Reading an antibody interface on YjbR

A tryptophan near the start of the YjbR protein from Sphingomonadales marks one edge of this binding site, which runs along a helix, through a loop and onto a strand. The binder is an antibody Fv. All structures and binding effects here are computed predictions, not laboratory measurements.

Target sequence: MKDWAAVADYALSLPETEASTSYGQPAIKTRGKMFVSTGHVDGSFHVRSPHDEKAVLIATDPDSFWQTAHYETWPGLLVRYGTHDPERVACVIARAWWDQASARQRKAYGDRP

Starting Fv: VH: QVQLQESGPGLVAPSQSLSITCTVSGFSLTMYAVNWVRQPPGKGLEWLGMINVKGEAYYNSALKSRLSISKDNSKSQVFLKMNSLHTDDTARYYCARVGYLALGYWGQGTTLTVSS VL: DIVLTQSPASLSASVGETVTITCRASGNVLGILAWYQQKQGKSPQLLVYYASNLADGVPSRFSGSGSGTQYSLKINSLQPDDFGSYYCQHLTGRSATFGGGTKLEIK

The two are predicted to dock like this:
Amino acid sequence: MKDWAAVADYALSLPETEASTSYGQPAIKTRGKMFVSTGHVDGSFHVRSPHDEKAVLIATDPDSFWQTAHYETWPGLLVRYGTHDPERVACVIARAWWDQASARQRKAYGDRP
Amino acid sequence: QVQLQESGPGLVAPSQSLSITCTVSGFSLTMYAVNWVRQPPGKGLEWLGMINVKGEAYYNSALKSRLSISKDNSKSQVFLKMNSLHTDDTARYYCARVGYLALGYWGQGTTLTVSS
Amino acid sequence: DIVLTQSPASLSASVGETVTITCRASGNVLGILAWYQQKQGKSPQLLVYYASNLADGVPSRFSGSGSGTQYSLKINSLQPDDFGSYYCQHLTGRSATFGGGTKLEIK
């Protein structure tokens, strides 16, 4: 994904999402819960990711997925813009949405992406 | 290459229904939302509605009672239906794909004339 | 529902002039505002997205700016090809809305 506009475009295509802010940064939320934001690091965006899953993402594609020490205790992941595998990045965003979604939204959506 | 193409009846009598098909290529309807926009002759652009990646449709509130948007992901087609047509519905009808927080990709449009 | 008020509705200008078109939103659109050019008989073409980013292939004499509720499109050094209609637009995951348009005519 080339820039934040591309990230937010995909995130807003997911059910019941809205543009907002989180900690002073552009963010996309579902029912008030943030799952993706610009974050505070130039050239990357922040997405929610469980610790075990982000460890696999970072290990298998460190050119796309990374974290700072600040994120080692949070379920958050940094993703570089312009990666070679935008479909994998889209899946990470969709999982973040699903994890923040209500039981009703999850049931309507189906299996976790 | 991302492409969208509208196909419709061209001429319809008042009180009848409109059906327009948007055939897409170069992207998946499971990944991108599609919007419908119309433009009456000599007038501005009017958003009609959209359908998201999961098939949920949303409509212009002023037209909602007459509109239905659906899609078939396997055929790469999006459908617009409008009931109870009147002459004010004469317009060029476009489908457009979302990209970069905007309607980045447009079809060429198809003209609908509503005339008795 | 967001309403976009675009001004002016029409504008006459000469080749080589600089023009500015404004778009006022009824509420904060968080920079999610696009500009389109439409030439007669053609589909709209994206010029600017996310308030200030130029779409691919758009000349640098076009620029967008603004935040919150106030946005502008500026066209430096008008060329003959720039005459036509211009629209601002805001979208969400569930809706879109257009400004009323600005017709830019050659003087």

Numbering is sequential along each chain rather than by an antibody scheme. The target's helix carries W4 through S13, its loop L14 through E16, and its strand T17 through S20. Each mutant is compared with the template, the best design so far.

1. Is predicted binding stronger or weaker with heavy-chain L101D/light-chain Y50H? Much weaker. In the template, L101 in CDR-H3 rests on target A5 and A8, and Y50 in CDR-L2 lies against target W4. The mutant has no reliable modelled placement. A charge facing alanine methyl groups is plausibly costly, though the smaller ring at light-chain 50 may also matter. The template stays.

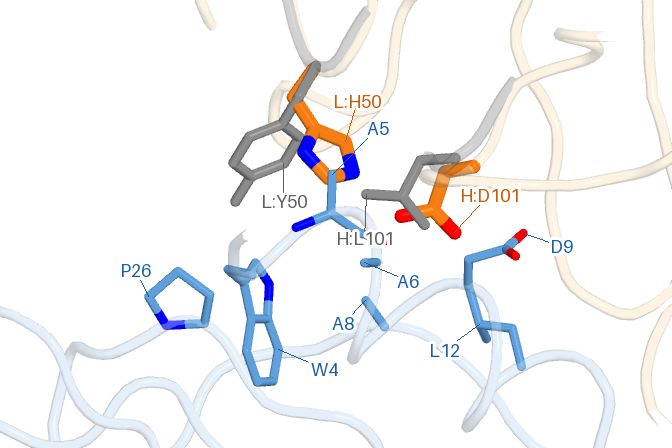
Heavy-chain L101D/light-chain Y50H overlaid on the earlier pose near target W4, A5 and A8, with old side chains gray, new ones orange and target residues blue. Throughout, dashed lines are the polar contacts of just the one model drawn; only those that persist from model to model count as bonds in the text.

2. What does heavy-chain Y32I/L101F do to the predicted strength of the complex? It weakens it greatly. Y32 in CDR-H1 only grazes target D9, while L101 meets the helix's alanines. With a ring removed at one position and added at the other, no convincing pose emerges, and the two effects cannot be separated. Neither is kept.

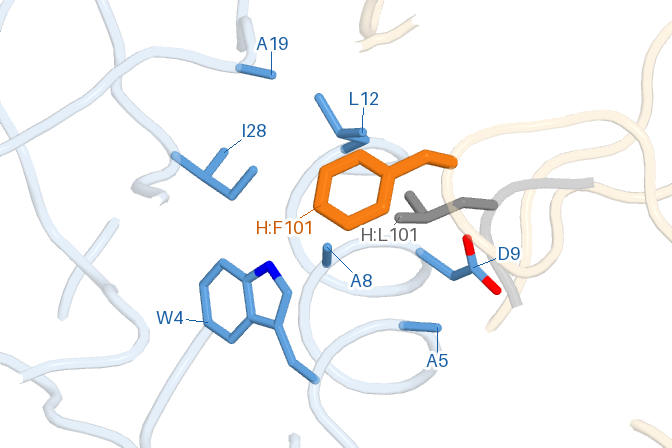
Heavy-chain L101F near target A5, A8, D9 and L12.

3. Does heavy-chain M31L/Y100F improve predicted binding? No, it declines sharply. M31 in CDR-H1 sits against target Y10, and Y100 in CDR-H3 covers target K2, A5 and A6. Both replacements are conservative, yet the complex can no longer be modelled with confidence. The contacts do not explain why, and the template stands.

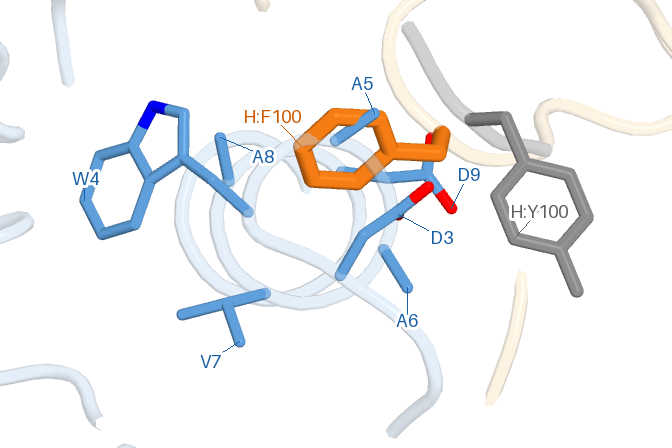
Heavy-chain Y100F overlaid on the earlier pose near target A5, A6 and D9.

4. Should heavy-chain G99L/Y100L bind more strongly or more weakly? Far more weakly, by prediction. G99 just brushes target D9, next to Y100 at the start of the helix. Glycine permits tight spacing and unusual backbone angles, so leucine may crowd or reshape CDR-H3. With no dependable pose and two changes, that remains a guess. Both are dropped.

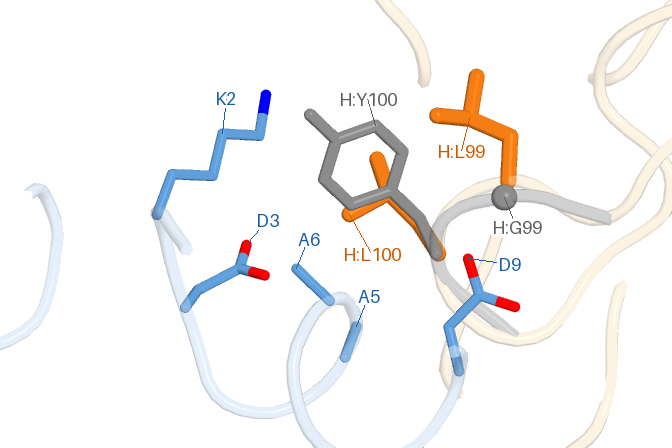
Heavy-chain G99L/Y100L near target K2, A5, A6 and D9.

5. How does light-chain L30F/R94D affect the computed strength of the complex? It lowers it greatly. L30 in CDR-L1 contacts target A19 and S20, and R94 in CDR-L3 lightly touches target T17. The mutant finds no trustworthy pose. Reversing a charge near acidic target E16 and E18 could cause repulsion, but the phenylalanine cannot be ruled out. The template is unchanged.

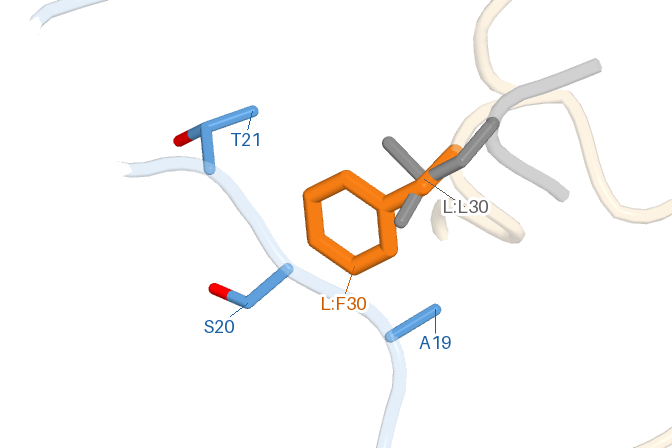
Light-chain L30F near target A19, S20 and T21.

6. Is binding predicted to improve with light-chain I32Y? Yes, greatly. The isoleucine in CDR-L1 hardly reaches target A19, whereas tyrosine lies across A19 and S20 and hydrogen bonds to the S20 backbone. A long ring with a polar tip seems well suited to this strand. Light-chain Y50 also trades target W4 for P26, and heavy-chain N52 picks up target P15. This mutant becomes the template.

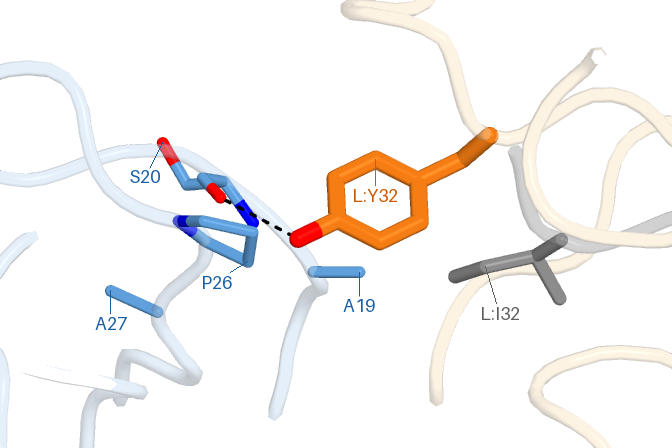
Light-chain I32Y near target A19, S20, P26 and A27.

7. Stronger or weaker: what is predicted for heavy-chain G99D/light-chain L30K? Much weaker. G99 lies close to target D9, and L30 now rests on target S20. Aspartate would bring like charges together, and lysine turns a nonpolar contact into a charged one. Either might account for the lack of a reliable pose, and neither is retained.

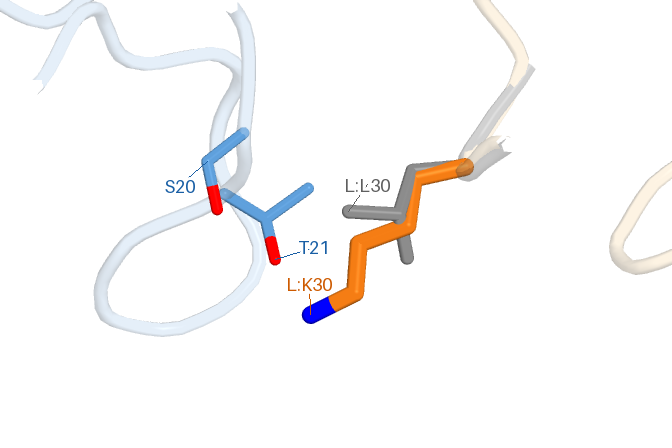
Light-chain L30K overlaid on the earlier pose near target S20 and T21.

8. What does heavy-chain A33R/G99H do to the modelled complex? It weakens it severely. A33 in CDR-H1 sits against target S13 and hydrogen bonds to it through its own backbone, while G99 skims target D9. Large side chains at these close approaches probably lack room, although no confident structure is available to show it. The template stays.

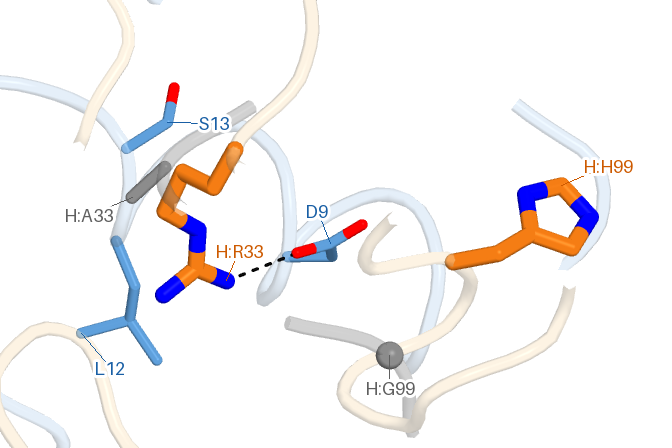
Heavy-chain A33R/G99H near target D9, L12 and S13.

9. Does heavy-chain N52W/light-chain L30Y have better predicted binding? Yes, it improves. N52 in CDR-H2 rests on target P15. Tryptophan spreads across target S13, L14, P15 and E16, with hydrogen bonding to the backbone of L12 and L14. Its broad ring and NH donor appear to suit the place where the helix ends. Y30 gives up leucine's contact with target S20 and only grazes T21. The contacts point toward tryptophan, but this pair does not isolate it. Both enter the template.

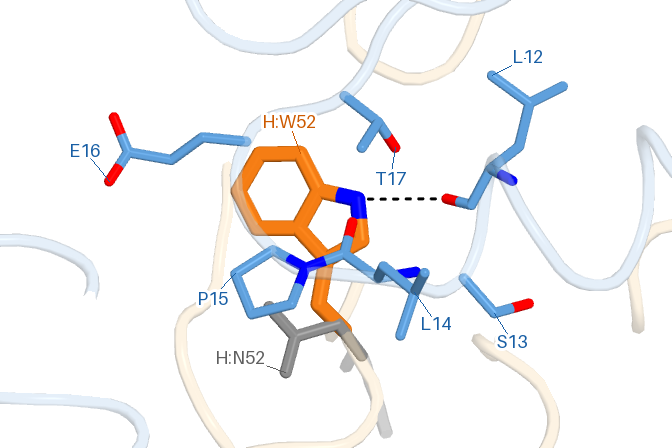
Heavy-chain N52W near target L12, S13, L14, P15 and E16.

10. Is heavy-chain W52N/light-chain Y32I expected to bind more strongly or more weakly? Far more weakly. Asparagine scarcely reaches target S13, isoleucine only skims target L12 and A19, and the aromatics' hydrogen bonds to the target backbone disappear. The pose shifts, with heavy-chain Y100 gaining target K2 and A6 as heavy-chain M31 and Y32 leave target Y10. The two rings together seem to hold the Fv in position, and both remain in the template.

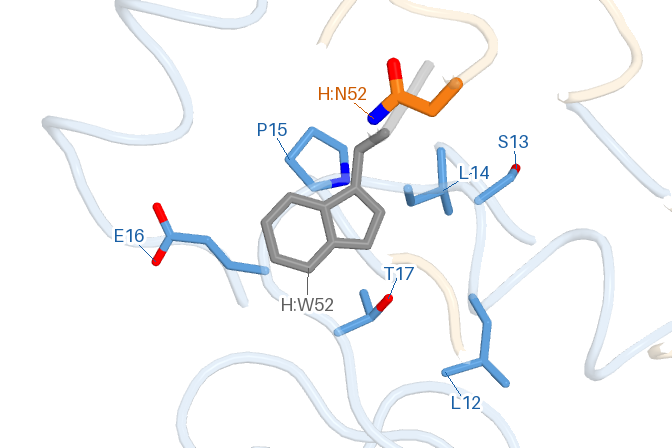
Heavy-chain W52N near target S13, L14, P15 and E16.

11. What does heavy-chain Y100Q/light-chain G31N do to predicted binding? It strengthens it. Heavy-chain 100 hydrogen bonds to target D9 through its backbone, which glutamine does just as tyrosine did. Light-chain 31 in CDR-L1 has no steady target contact before or after. Light-chain R94 gains contact with target E16, but the contacts at the replaced positions do not explain the improvement. Both replacements are carried forward.

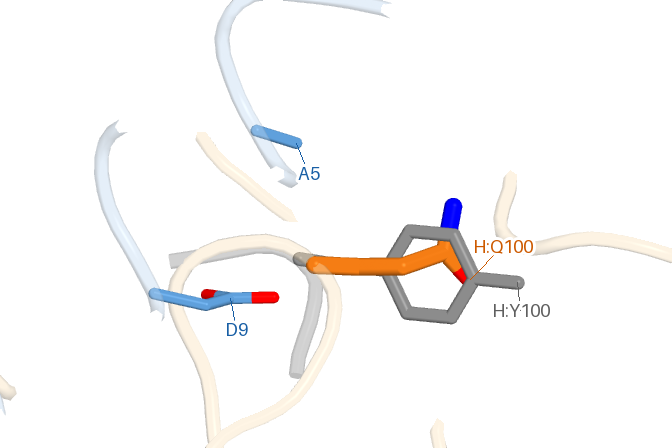
Heavy-chain Y100Q near target A5 and D9.

12. Does heavy-chain W52H/Q100H improve computed binding? No, it falls steeply. H100 keeps the backbone bond to target D9. H52 still touches target S13, L14 and P15, but loses E16 and bonds to the backbone of S13 instead of L12 and L14. Neighboring heavy-chain V53 loses its hold on target S13 and L14. The smaller ring may be a poor stand-in for tryptophan, though H100 could contribute. The template is kept.

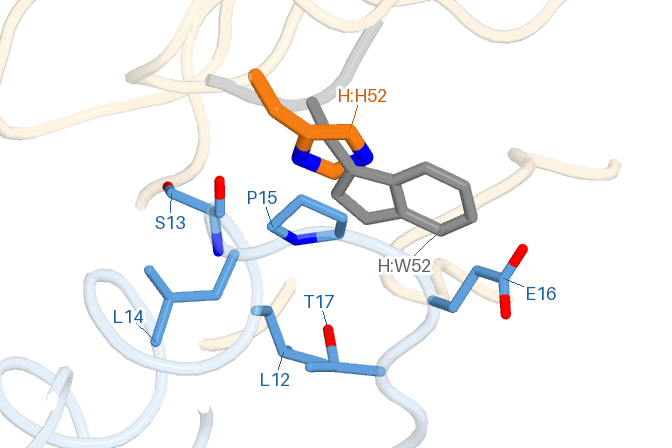
Heavy-chain W52H near target L12, S13, L14, P15 and E16.

13. On the template that now carries heavy-chain Q100 and light-chain N31, is predicted binding stronger or weaker with heavy-chain W52N/light-chain Y32I? Much weaker. Again the shorter side chains lose the hydrogen bonds to the target's loop and strand, and the Fv moves. Heavy-chain Q100 now bonds to target D3 and meets A5 and A6, while heavy-chain M31 and Y32 leave target Y10. Contacts at the start of the helix apparently cannot compensate, so the template holds.

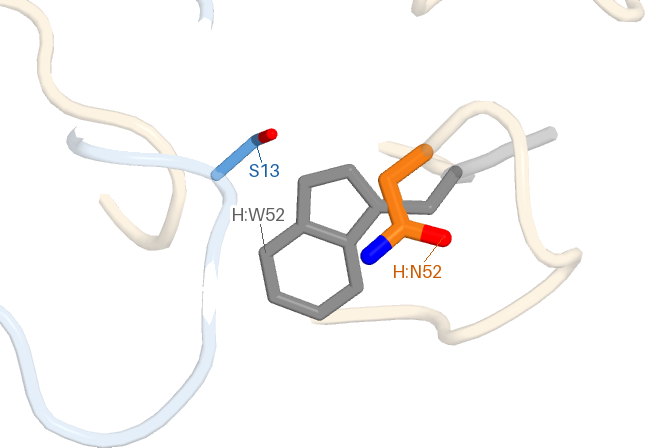
Heavy-chain W52N near target S13, with the old binder laid onto the new pose.

14. How does heavy-chain K54F/light-chain Y32I change the predicted strength of the complex? It weakens it greatly. K54 in CDR-H2 contacts target P15 and Y109 and hydrogen bonds to the Y109 backbone. Phenylalanine adds contact with target L14 and W97 but cannot make that bond. I32 keeps target A19 and loses S20, and heavy-chain W52 loses its bond to target L12. Extra nonpolar contact seems not to repay these losses, though F54 is not tested alone. Neither replacement is kept.

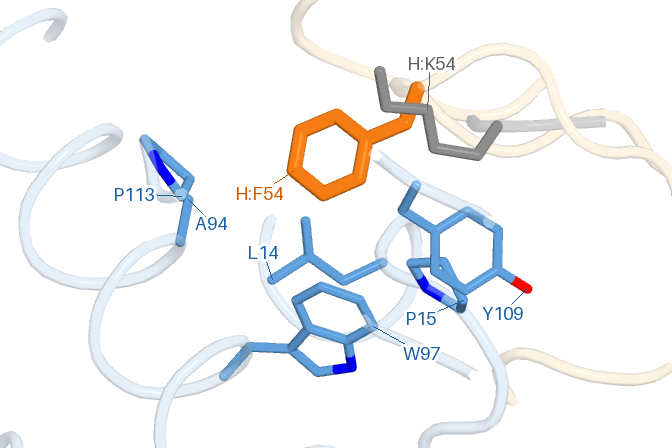
Heavy-chain K54F near target L14, P15, W97 and Y109.

15. Is binding predicted to improve with heavy-chain L101F alone? No, it declines sharply. Leucine fits against target A5 and A8 while its backbone bonds to target D9. Phenylalanine leaves no credible pose. Together with the aspartate and phenylalanine mutants seen earlier, this suggests a spot that needs leucine's size and shape as well as its nonpolar character. Leucine stays.

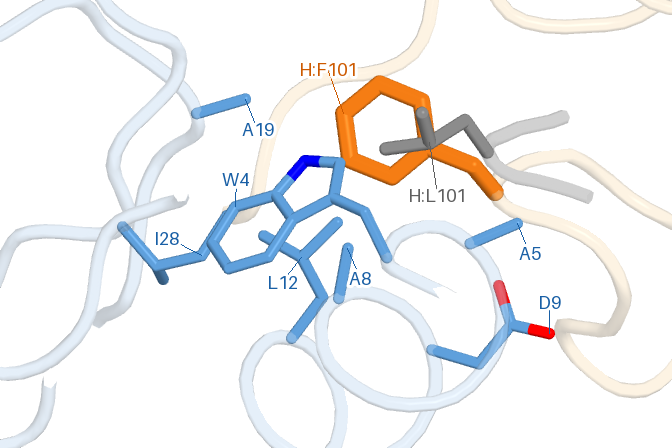
Heavy-chain L101F near target A5, A8, D9 and L12.

16. Is the light-chain Y32S mutant predicted to bind more strongly or more weakly? Far more weakly. Serine still touches target A19 but loses S20 and the hydrogen bond to its backbone. Across the site, heavy-chain W52 and V53 also lose hydrogen bonds to the target backbone. A hydroxyl alone appears insufficient, and serine, like isoleucine, probably lacks the reach. Tyrosine stays.

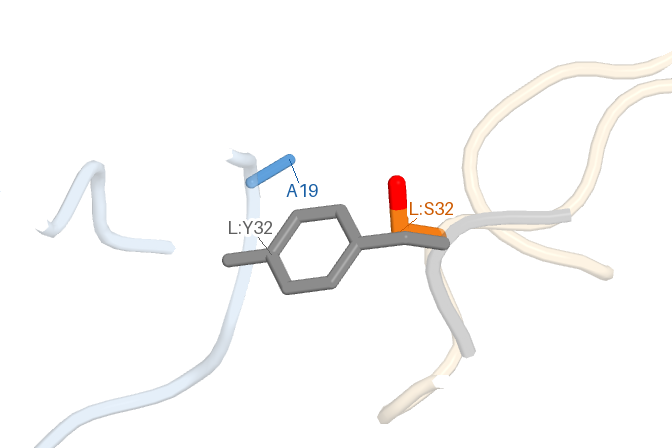
Light-chain Y32S near target A19, with the old binder laid onto the new pose.

The best design overall is mutant 11, carrying heavy-chain N52W/Y100Q and light-chain L30Y/G31N/I32Y. It has a confidently modelled interface and far better predicted binding than the starting Fv.

Final Fv: VH: QVQLQESGPGLVAPSQSLSITCTVSGFSLTMYAVNWVRQPPGKGLEWLGMIWVKGEAYYNSALKSRLSISKDNSKSQVFLKMNSLHTDDTARYYCARVGQLALGYWGQGTTLTVSS VL: DIVLTQSPASLSASVGETVTITCRASGNVYNYLAWYQQKQGKSPQLLVYYASNLADGVPSRFSGSGSGTQYSLKINSLQPDDFGSYYCQHLTGRSATFGGGTKLEIK

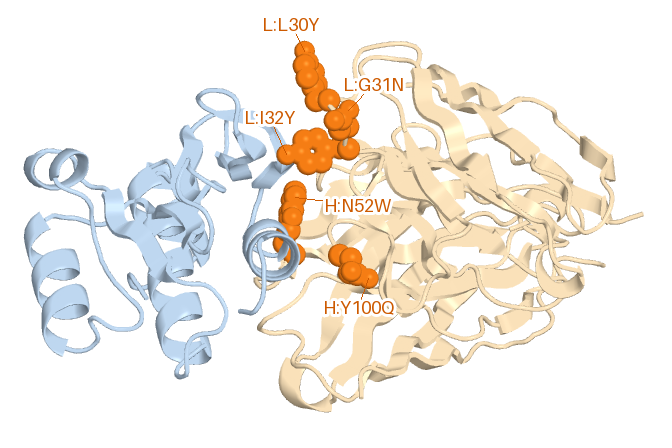
The whole final complex, with the target pale blue, the binder pale orange and the side chains that differ from the start as orange spheres.

The predictions favor a binder that pairs aromatic packing with hydrogen bonds to this target's backbone. The clearest case is tyrosine at light-chain 32, reaching target A19 and S20. Tryptophan at heavy-chain 52 appears to do the same job from target L12 to E16, though it is never changed alone. Along the helix, the predictions favor leucine at heavy-chain 101 against target A5 and A8. Heavy-chain 100 bonds to target D9 through its backbone and needs no ring. Heavy-chain A33 and V53 support the interface at target S13, and heavy-chain K54 at target Y109.

The predictions argue against shortening light-chain 32 or putting phenylalanine at heavy-chain 101. On the weaker evidence of paired replacements, they also discourage smaller residues at heavy-chain 52, larger ones at heavy-chain 33 and 99, and acidic ones at heavy-chain 101 or light-chain 94.